Target, the UPF0122 protein CJ205_06865 from Dolosicoccus paucivorans: MKDSEVASVSLEKMVRLNQLYSFYASLLTDRQREIFRMYYAEDFSLGEIAETIGISRQGVRDSLKRSEEALEHYETHLQLSKRRSRRQMILSDMEDLITDDSPLYPLIKQLHQMDVE

Starting nanobody (VHH): QVQLVESGGGLVQTGDSLRLSCAASGRTFSISAMGWFRQAPGKERELVAAIILDDGVIYYADFAKGRFTISRDNAKNMLYLRMSSLKPEDTAVYYCAAQRFGSELLSPDDFNYWGQGTQVTVSS

Structure prediction before any mutation:
Amino acid sequence: MKDSEVASVSLEKMVRLNQLYSFYASLLTDRQREIFRMYYAEDFSLGEIAETIGISRQGVRDSLKRSEEALEHYETHLQLSKRRSRRQMILSDMEDLITDDSPLYPLIKQLHQMDVE
Amino acid sequence: QVQLVESGGGLVQTGDSLRLSCAASGRTFSISAMGWFRQAPGKERELVAAIILDDGVIYYADFAKGRFTISRDNAKNMLYLRMSSLKPEDTAVYYCAAQRFGSELLSPDDFNYWGQGTQVTVSS
Repeated sequence: MKDSEVASVSLEKMVRLNQLYSFYASLLTDRQREIFRMYYAEDFSLGEIAETIGISRQGVRDSLKRSEEALEHYETHLQLSKRRSRRQMILSDMEDLITDDSPLYPLIKQLHQMDVE
Repeated sequence: QVQLVESGGGLVQTGDSLRLSCAASGRTFSISAMGWFRQAPGKERELVAAIILDDGVIYYADFAKGRFTISRDNAKNMLYLRMSSLKPEDTAVYYCAAQRFGSELLSPDDFNYWGQGTQVTVSS
């Protein structure tokens, strides 16, 4: 479980940041990715990260804040997450209009898979 | 288009452990997340835990942290919830749920497919 600082972070914020990370991780530095994953994906406390990385707890917080701001900045300009969401909604609507034996079914399945791969 | 079937509920005593299972079938390729929700009498349905299928990230409600473990078997399309240190407050109908692509939140309104629910009753 995350430490007491995490208790104030809403589930919605965590879900959003992990979604943005899935699109933009390669635009972060190696150190930023390492700290982000330990905190948001692996449930390490700030103290555990600080000890592992060899910096202060405040340094960990600062790195997380910079990474979060960068991820939101990239999404503001590139909208990859928003566009995938729109695309998947359209594909889901198309899926609802067909039967499993439709010649469109395998194409819709392929398009869904492209967004996962 | 996706069918979800829960199992494993029952009557247990305070402090016991219980494992719930959920089998998913149908058009499972379009599912982006799976989770467990619960609903006690007279209360609203609330998230217990969820897992995002493409990256494996797991989310827990505060009451579940440290006591419950969600897991998935991708090959069998099975979702599990292991519940330990059960309390009378955990008494509820537990639902397996799945979210299709296009949804980005984990509230009950963001889940498209639901199982029938399985009753868990924790006696003192």

The site was mostly helical. On the target, it included a nonpolar patch at L11, M14 and V15, polar N18, Q19, Q88 and S92, and acidic E95, D96 and D100 near Y105, K109 and H112. Numbering is sequential along each chain and follows no antibody scheme.

Every structure and every gain, loss or tie described here was computed rather than measured. Each mutant was built on and compared with the best design so far, called the template.

## Mutant 1: R100T+F101L

In CDR3, R100 formed a salt bridge with target D96. Binder F101 lay against target Q88, H112 and V116, its backbone hydrogen-bonded to S92. In the model, R100T+F101L rendered the binder far less sticky. No reliable pose emerged. Losing the positive charge may have mattered, but neither replacement was tested alone.

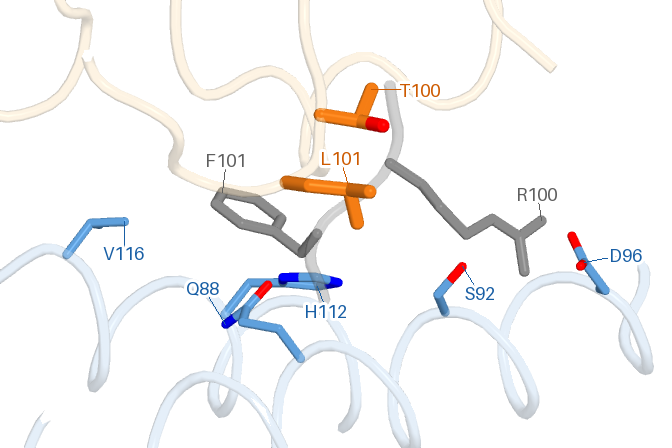
R100T+F101L near target Q88, S92, D96 and H112, with old side chains gray, new ones orange and target residues blue. Dashes in these pictures mark polar contacts in a single prediction; some don't hold up in repeat predictions, and the text doesn't count them.

## Mutant 2: D54N+Y59L

In CDR2, D54 grazed target R84 and V116, while Y59 covered target L11, M14 and V15 and hydrogen-bonded to N18. The model suggested that D54N+Y59L left affinity lower. N54 rested on target R84, but L59 kept only L11 and M14, and binder E104 lost its contacts. Leucine, shorter and without a hydroxyl, probably could not span the patch.

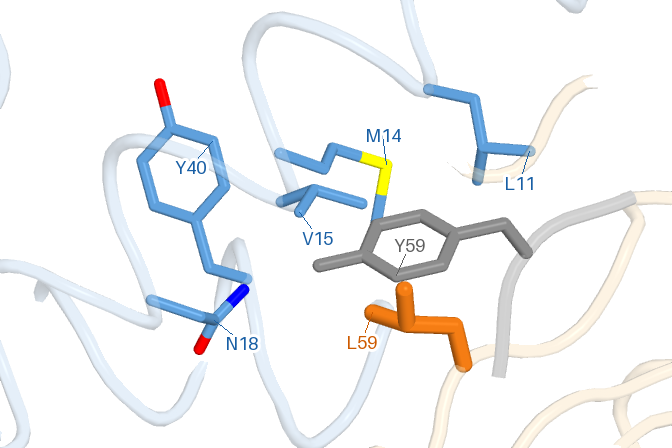
Y59L near target L11, M14, V15 and N18.

## Mutant 3: R27M+F101M

In CDR1, R27 formed salt bridges with target E95 and D100, hydrogen-bonded to the E95 and I98 backbones and leaned on Y105. Binder F101 met target Q88, S92, H112 and V116. Predicted affinity for R27M+F101M came out about flat. The pose shifted: M27 had no stable partner, M101 touched target Q88, L91, S92 and H112, and binder T28 hydrogen-bonded to target E95. The new contacts may have offset those lost.

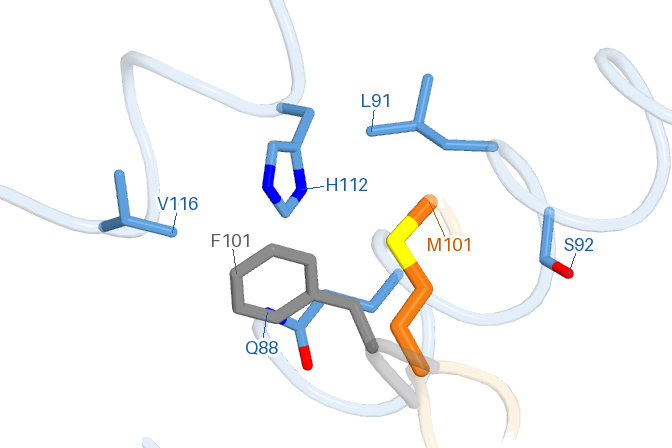
F101M near target Q88, L91, S92 and H112.

## Mutant 4: D54Q+L106N

Binder D54 skimmed target R84 and V116, and L106 in CDR3 sat on target L11 and V15. If D54Q+L106N were made, binding would be expected to suffer. Q54 reached target R84, but N106 only brushed L11 and E12, and binder Y59 and F101 each lost contacts. A polar amide probably suited the nonpolar patch poorly.

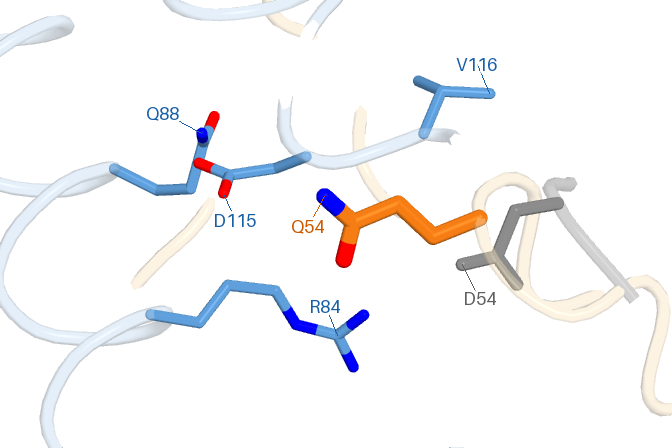
D54Q near target R84, Q88, D115 and V116.

## Mutant 5: F29V+L106I

F29 in CDR1 nestled among target E95, Y105, K109 and H112, while binder L106 met target L11 and V15. As modelled, F29V+L106I made the binder far less sticky. There was no dependable pose to inspect. Both new residues were still hydrophobic, suggesting that size or shape mattered at one or both positions.

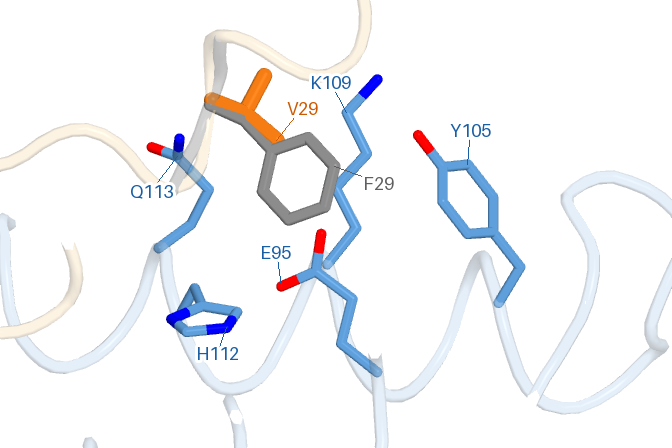
F29V laid onto the template's pose, near target E95, Y105, K109 and H112.

## Mutant 6: R27S+G102T

Binder R27 paired with target E95 and D100, and G102 in CDR3 lightly touched target S85, Q88 and M89. The model put affinity far lower after R27S+G102T. It could not place the binder with confidence. Serine may have given up the salt bridges without compensation, or threonine may have crowded the loop.

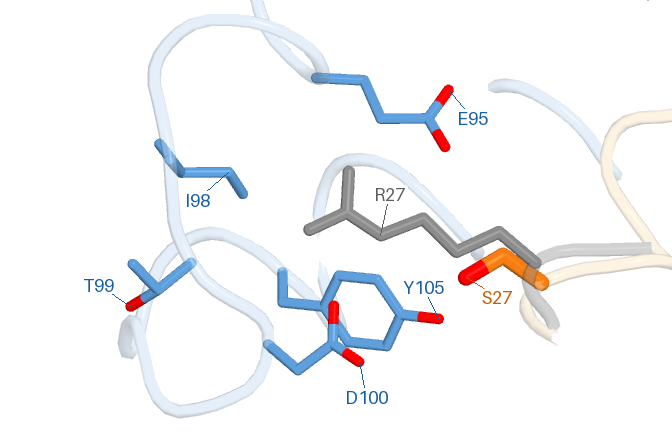
R27S laid onto the template's pose, near target E95, I98, D100 and Y105.

## Mutant 7: D54S+I58P

Binder D54 grazed target R84 and V116, and I58, also in CDR2, had no lasting target contact. Predicted affinity for D54S+I58P went up, and this mutant became the template. S54 remained marginal, P58 just reached target A41, and binder E104 lost its hydrogen bond to target S85. These contacts did not explain the gain, though proline might have stiffened the loop.

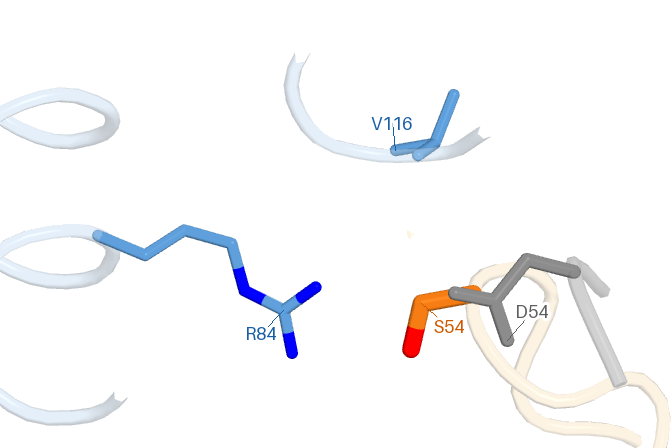
D54S near target R84 and V116.

## Mutant 8: R27Y+F29I

Binder R27 bridged target E95 and D100, while F29 lay against target E95, Y105, K109 and H112. Were R27Y+F29I made, binding would be predicted to weaken. Y27 merely rested on target E95, whereas I29 kept the old partners and added a backbone hydrogen bond to H112. That gain probably fell short of repaying the lost salt bridges and phenyl ring.

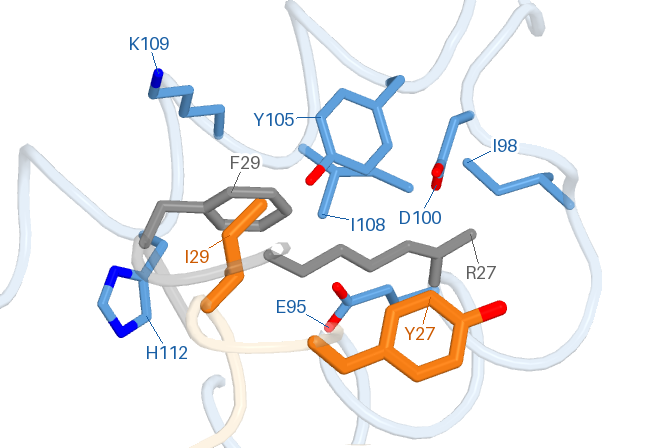
R27Y+F29I near target E95, D100, Y105, K109 and H112.

## Mutant 9: F101H+F111M

Binder F101 now touched target Q88 and H112, while F111, also in CDR3, had no regular target partner. In the model, F101H+F111M rendered the binder stickier, and both replacements entered the template. H101 kept only target Q88, and M111 stayed off the interface. The contacts gave no clear reason, although histidine may have suited the polar surroundings.

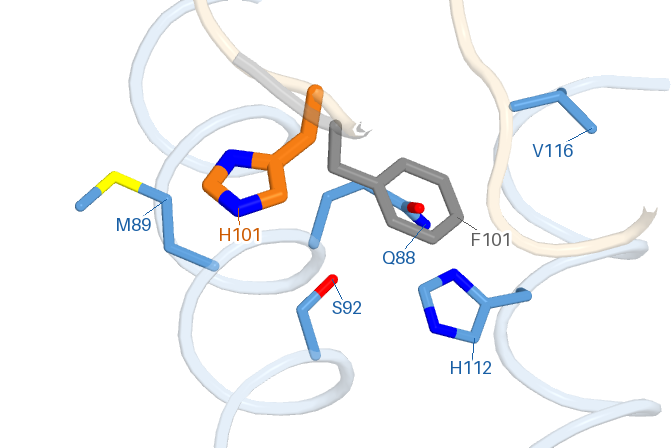
F101H near target Q88, S92 and H112.

## Mutant 10: F29M+S54G

Binder F29 sat among target E95, Y105, K109 and H112, and in this template S54 hydrogen-bonded to target Q19. The model suggested that F29M+S54G left affinity far lower. M29 retained those neighbours and added a backbone hydrogen bond to target H112. Binder G54 and D55 made no bond to target Q19, and binder R100 lost a salt bridge to target E95. Two more flexible residues may have loosened the loops.

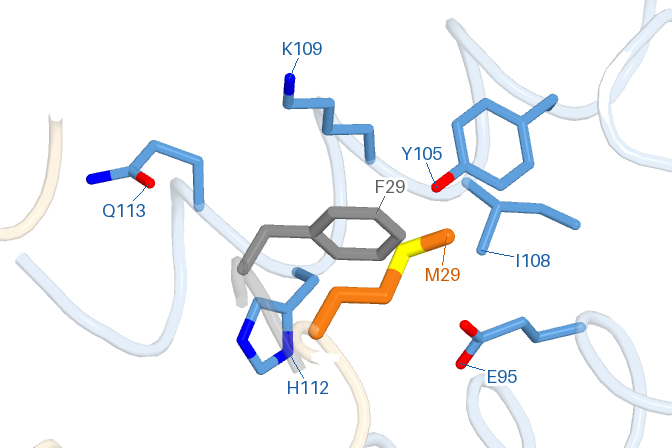
F29M near target E95, Y105, K109 and H112.

## Mutant 11: R100K+L106S

Binder R100 paired with target E95 and D96 and hydrogen-bonded to the S92 backbone, while binder L106 covered target L11 and V15. Computed affinity for R100K+L106S went down. K100 kept the D96 bridge but lost the E95 bridge and the hydrogen bond, and S106 scarcely reached target L11. Lysine probably could not match arginine's branched tip, and serine offered little nonpolar surface.

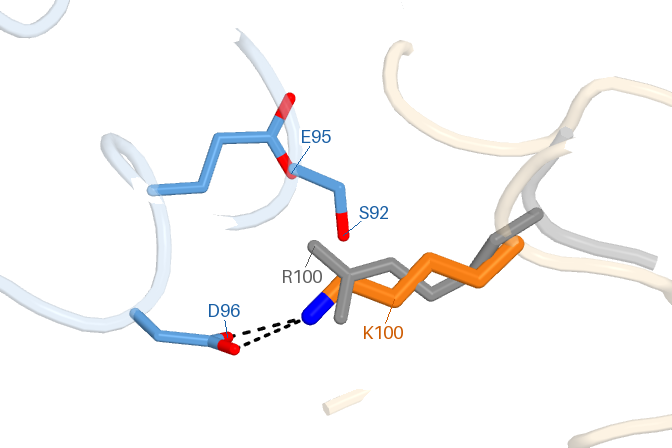
R100K near target S92, E95 and D96.

## Mutant 12: D55N+E104N

D55 in CDR2 hydrogen-bonded to target Q19, and E104 in CDR3 now formed a salt bridge with target R16. If D55N+E104N were made, binding would be expected to stay about the same. Both asparagines made only glancing contacts, and binder S54 also lost its bond to target Q19. These polar links perhaps gained little over contact with water. The template was kept.

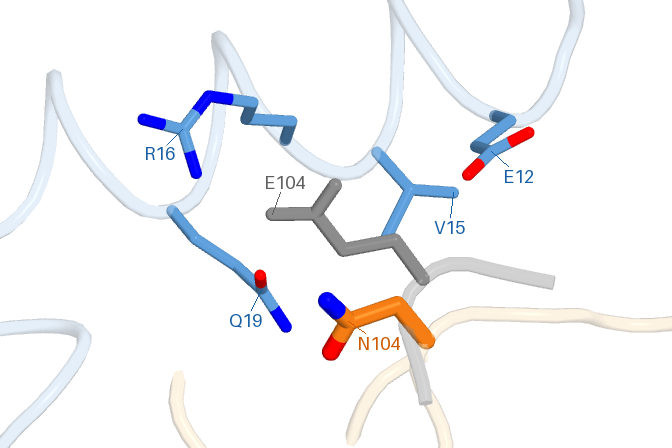
E104N near target V15, R16 and Q19.

## Mutant 13: F29N+Y59F

Binder F29 met target E95, Y105, K109 and H112, while Y59 covered the nonpolar patch and hydrogen-bonded to target N18. As modelled, F29N+Y59F made the binder far less sticky. N29 held only target H112, and F59 kept the patch without the N18 bond. Binder R100 traded target E95 for D93. Lost packing at 29 and the missing hydroxyl could both have contributed.

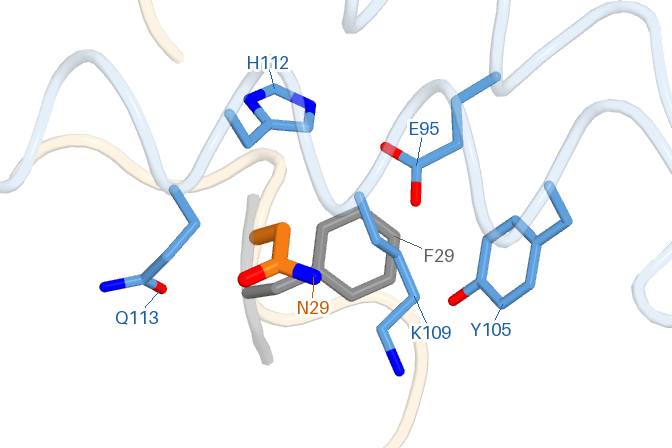
F29N near target E95, Y105, K109 and H112.

## Mutant 14: H101S+P108D

In CDR3, H101 leaned on target Q88, and P108 made no persistent target contact. The model indicated that H101S+P108D left affinity higher, and this mutant became the template. S101 hydrogen-bonded to target Q88 and, through its backbone, to S92. Binder L105 moved from target E12 onto V15 and Q19, while binder D108 stayed clear. A small hydroxyl side chain may have let the loop seat better, though D108 could have acted indirectly.

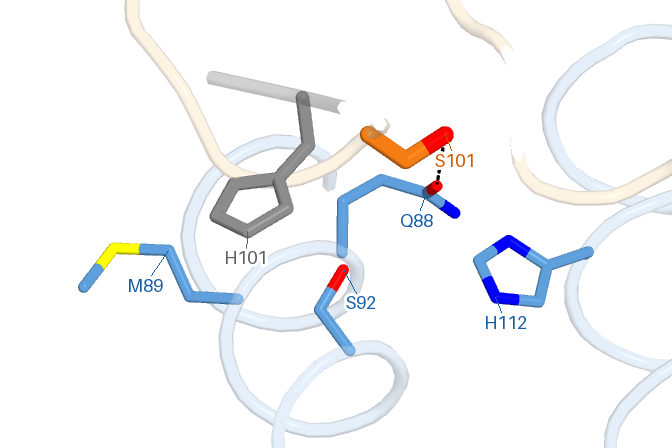
H101S near target Q88, M89, S92 and H112.

## Mutant 15: S101M+L106G

Binder S101 hydrogen-bonded to target Q88 and S92, while L106 now only brushed target L11 and V15. Predicted affinity for S101M+L106G fell steeply. No trustworthy pose was found. Methionine at 101 had been tolerated in mutant 3, so glycine may have unsettled CDR3, but losing the serine hydroxyl could also have mattered.

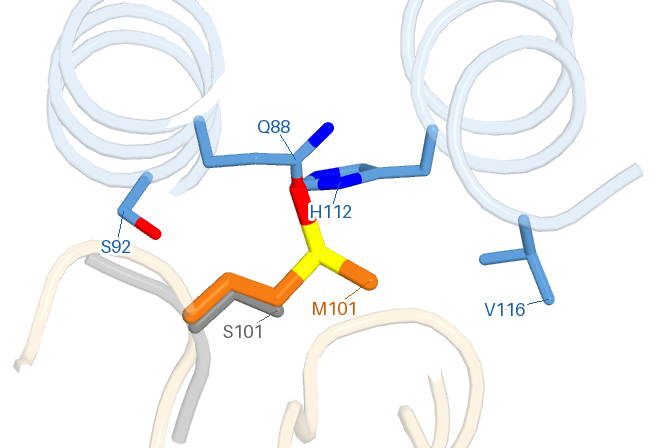
S101M near target Q88, S92, H112 and V116.

## Mutant 16: R27H+V57Q

Binder R27 engaged target E95, I98, D100 and Y105, and V57 in CDR2 rested on target N18. Were R27H+V57Q made, binding would be predicted to suffer badly. H27 touched target E95 and hydrogen-bonded to D100 without salt bridges, and Q57 met target A41 instead of N18. Binder R100 lost its bridge to target E95, and binder S101 its bond to target S92, suggesting that the disturbance spread to CDR3.

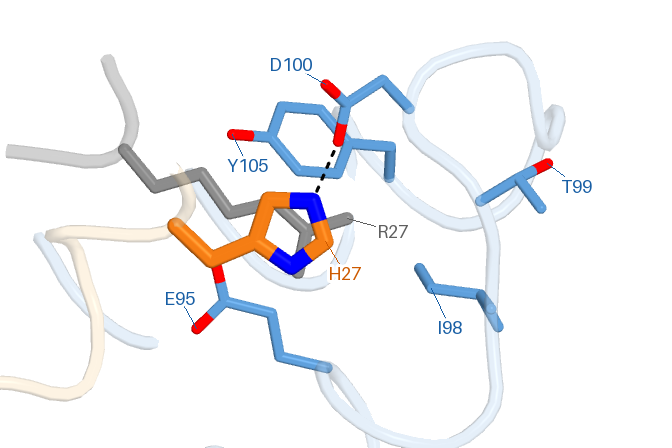
R27H near target E95, I98, D100 and Y105.

## The final design

Mutant 14 was the best overall, with predicted binding far better than at the start. It carried D54S+I58P+F101S+P108D+F111M, and its interface was modelled with confidence.

Final sequence: QVQLVESGGGLVQTGDSLRLSCAASGRTFSISAMGWFRQAPGKERELVAAIILSDGVPYYADFAKGRFTISRDNAKNMLYLRMSSLKPEDTAVYYCAAQRSGSELLSDDDMNYWGQGTQVTVSS

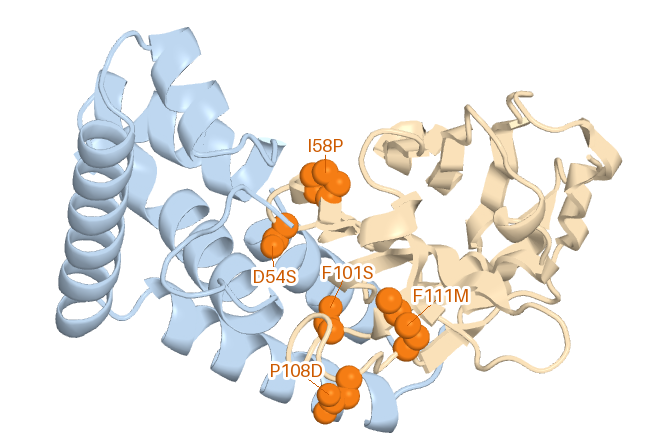
The final complex, with the target pale blue, the binder pale orange and side chains that differ from the start as orange spheres.

## What this target wants from a binder

Facing the target's acidic E95, D96 and D100, the predictions favored arginine at binder positions 27 and 100, supplying both salt bridges and hydrogen bonds to the backbone. R27 was replaced without a net cost only once, in a shifted pose. Against target Y105, K109 and H112 they favored phenylalanine at 29, as every mutant lacking that ring fared worse.

On the target's nonpolar patch, they favored leucine at binder 106 and tyrosine at 59, which also hydrogen-bonded to target N18. Beside target Q88 and S92, the best design had a small, polar serine at 101. Binder S54, P58, D108 and M111 also arrived with gains, while the charges at 55 and 104 appeared dispensable.

Because replacements came in pairs, each single-position preference remained an inference. On that basis, the predictions favored avoiding non-aromatic residues at 29, loss of the hydroxyl at 59, small, polar or beta-branched residues at 106, and substitutes for either arginine, including lysine at 100.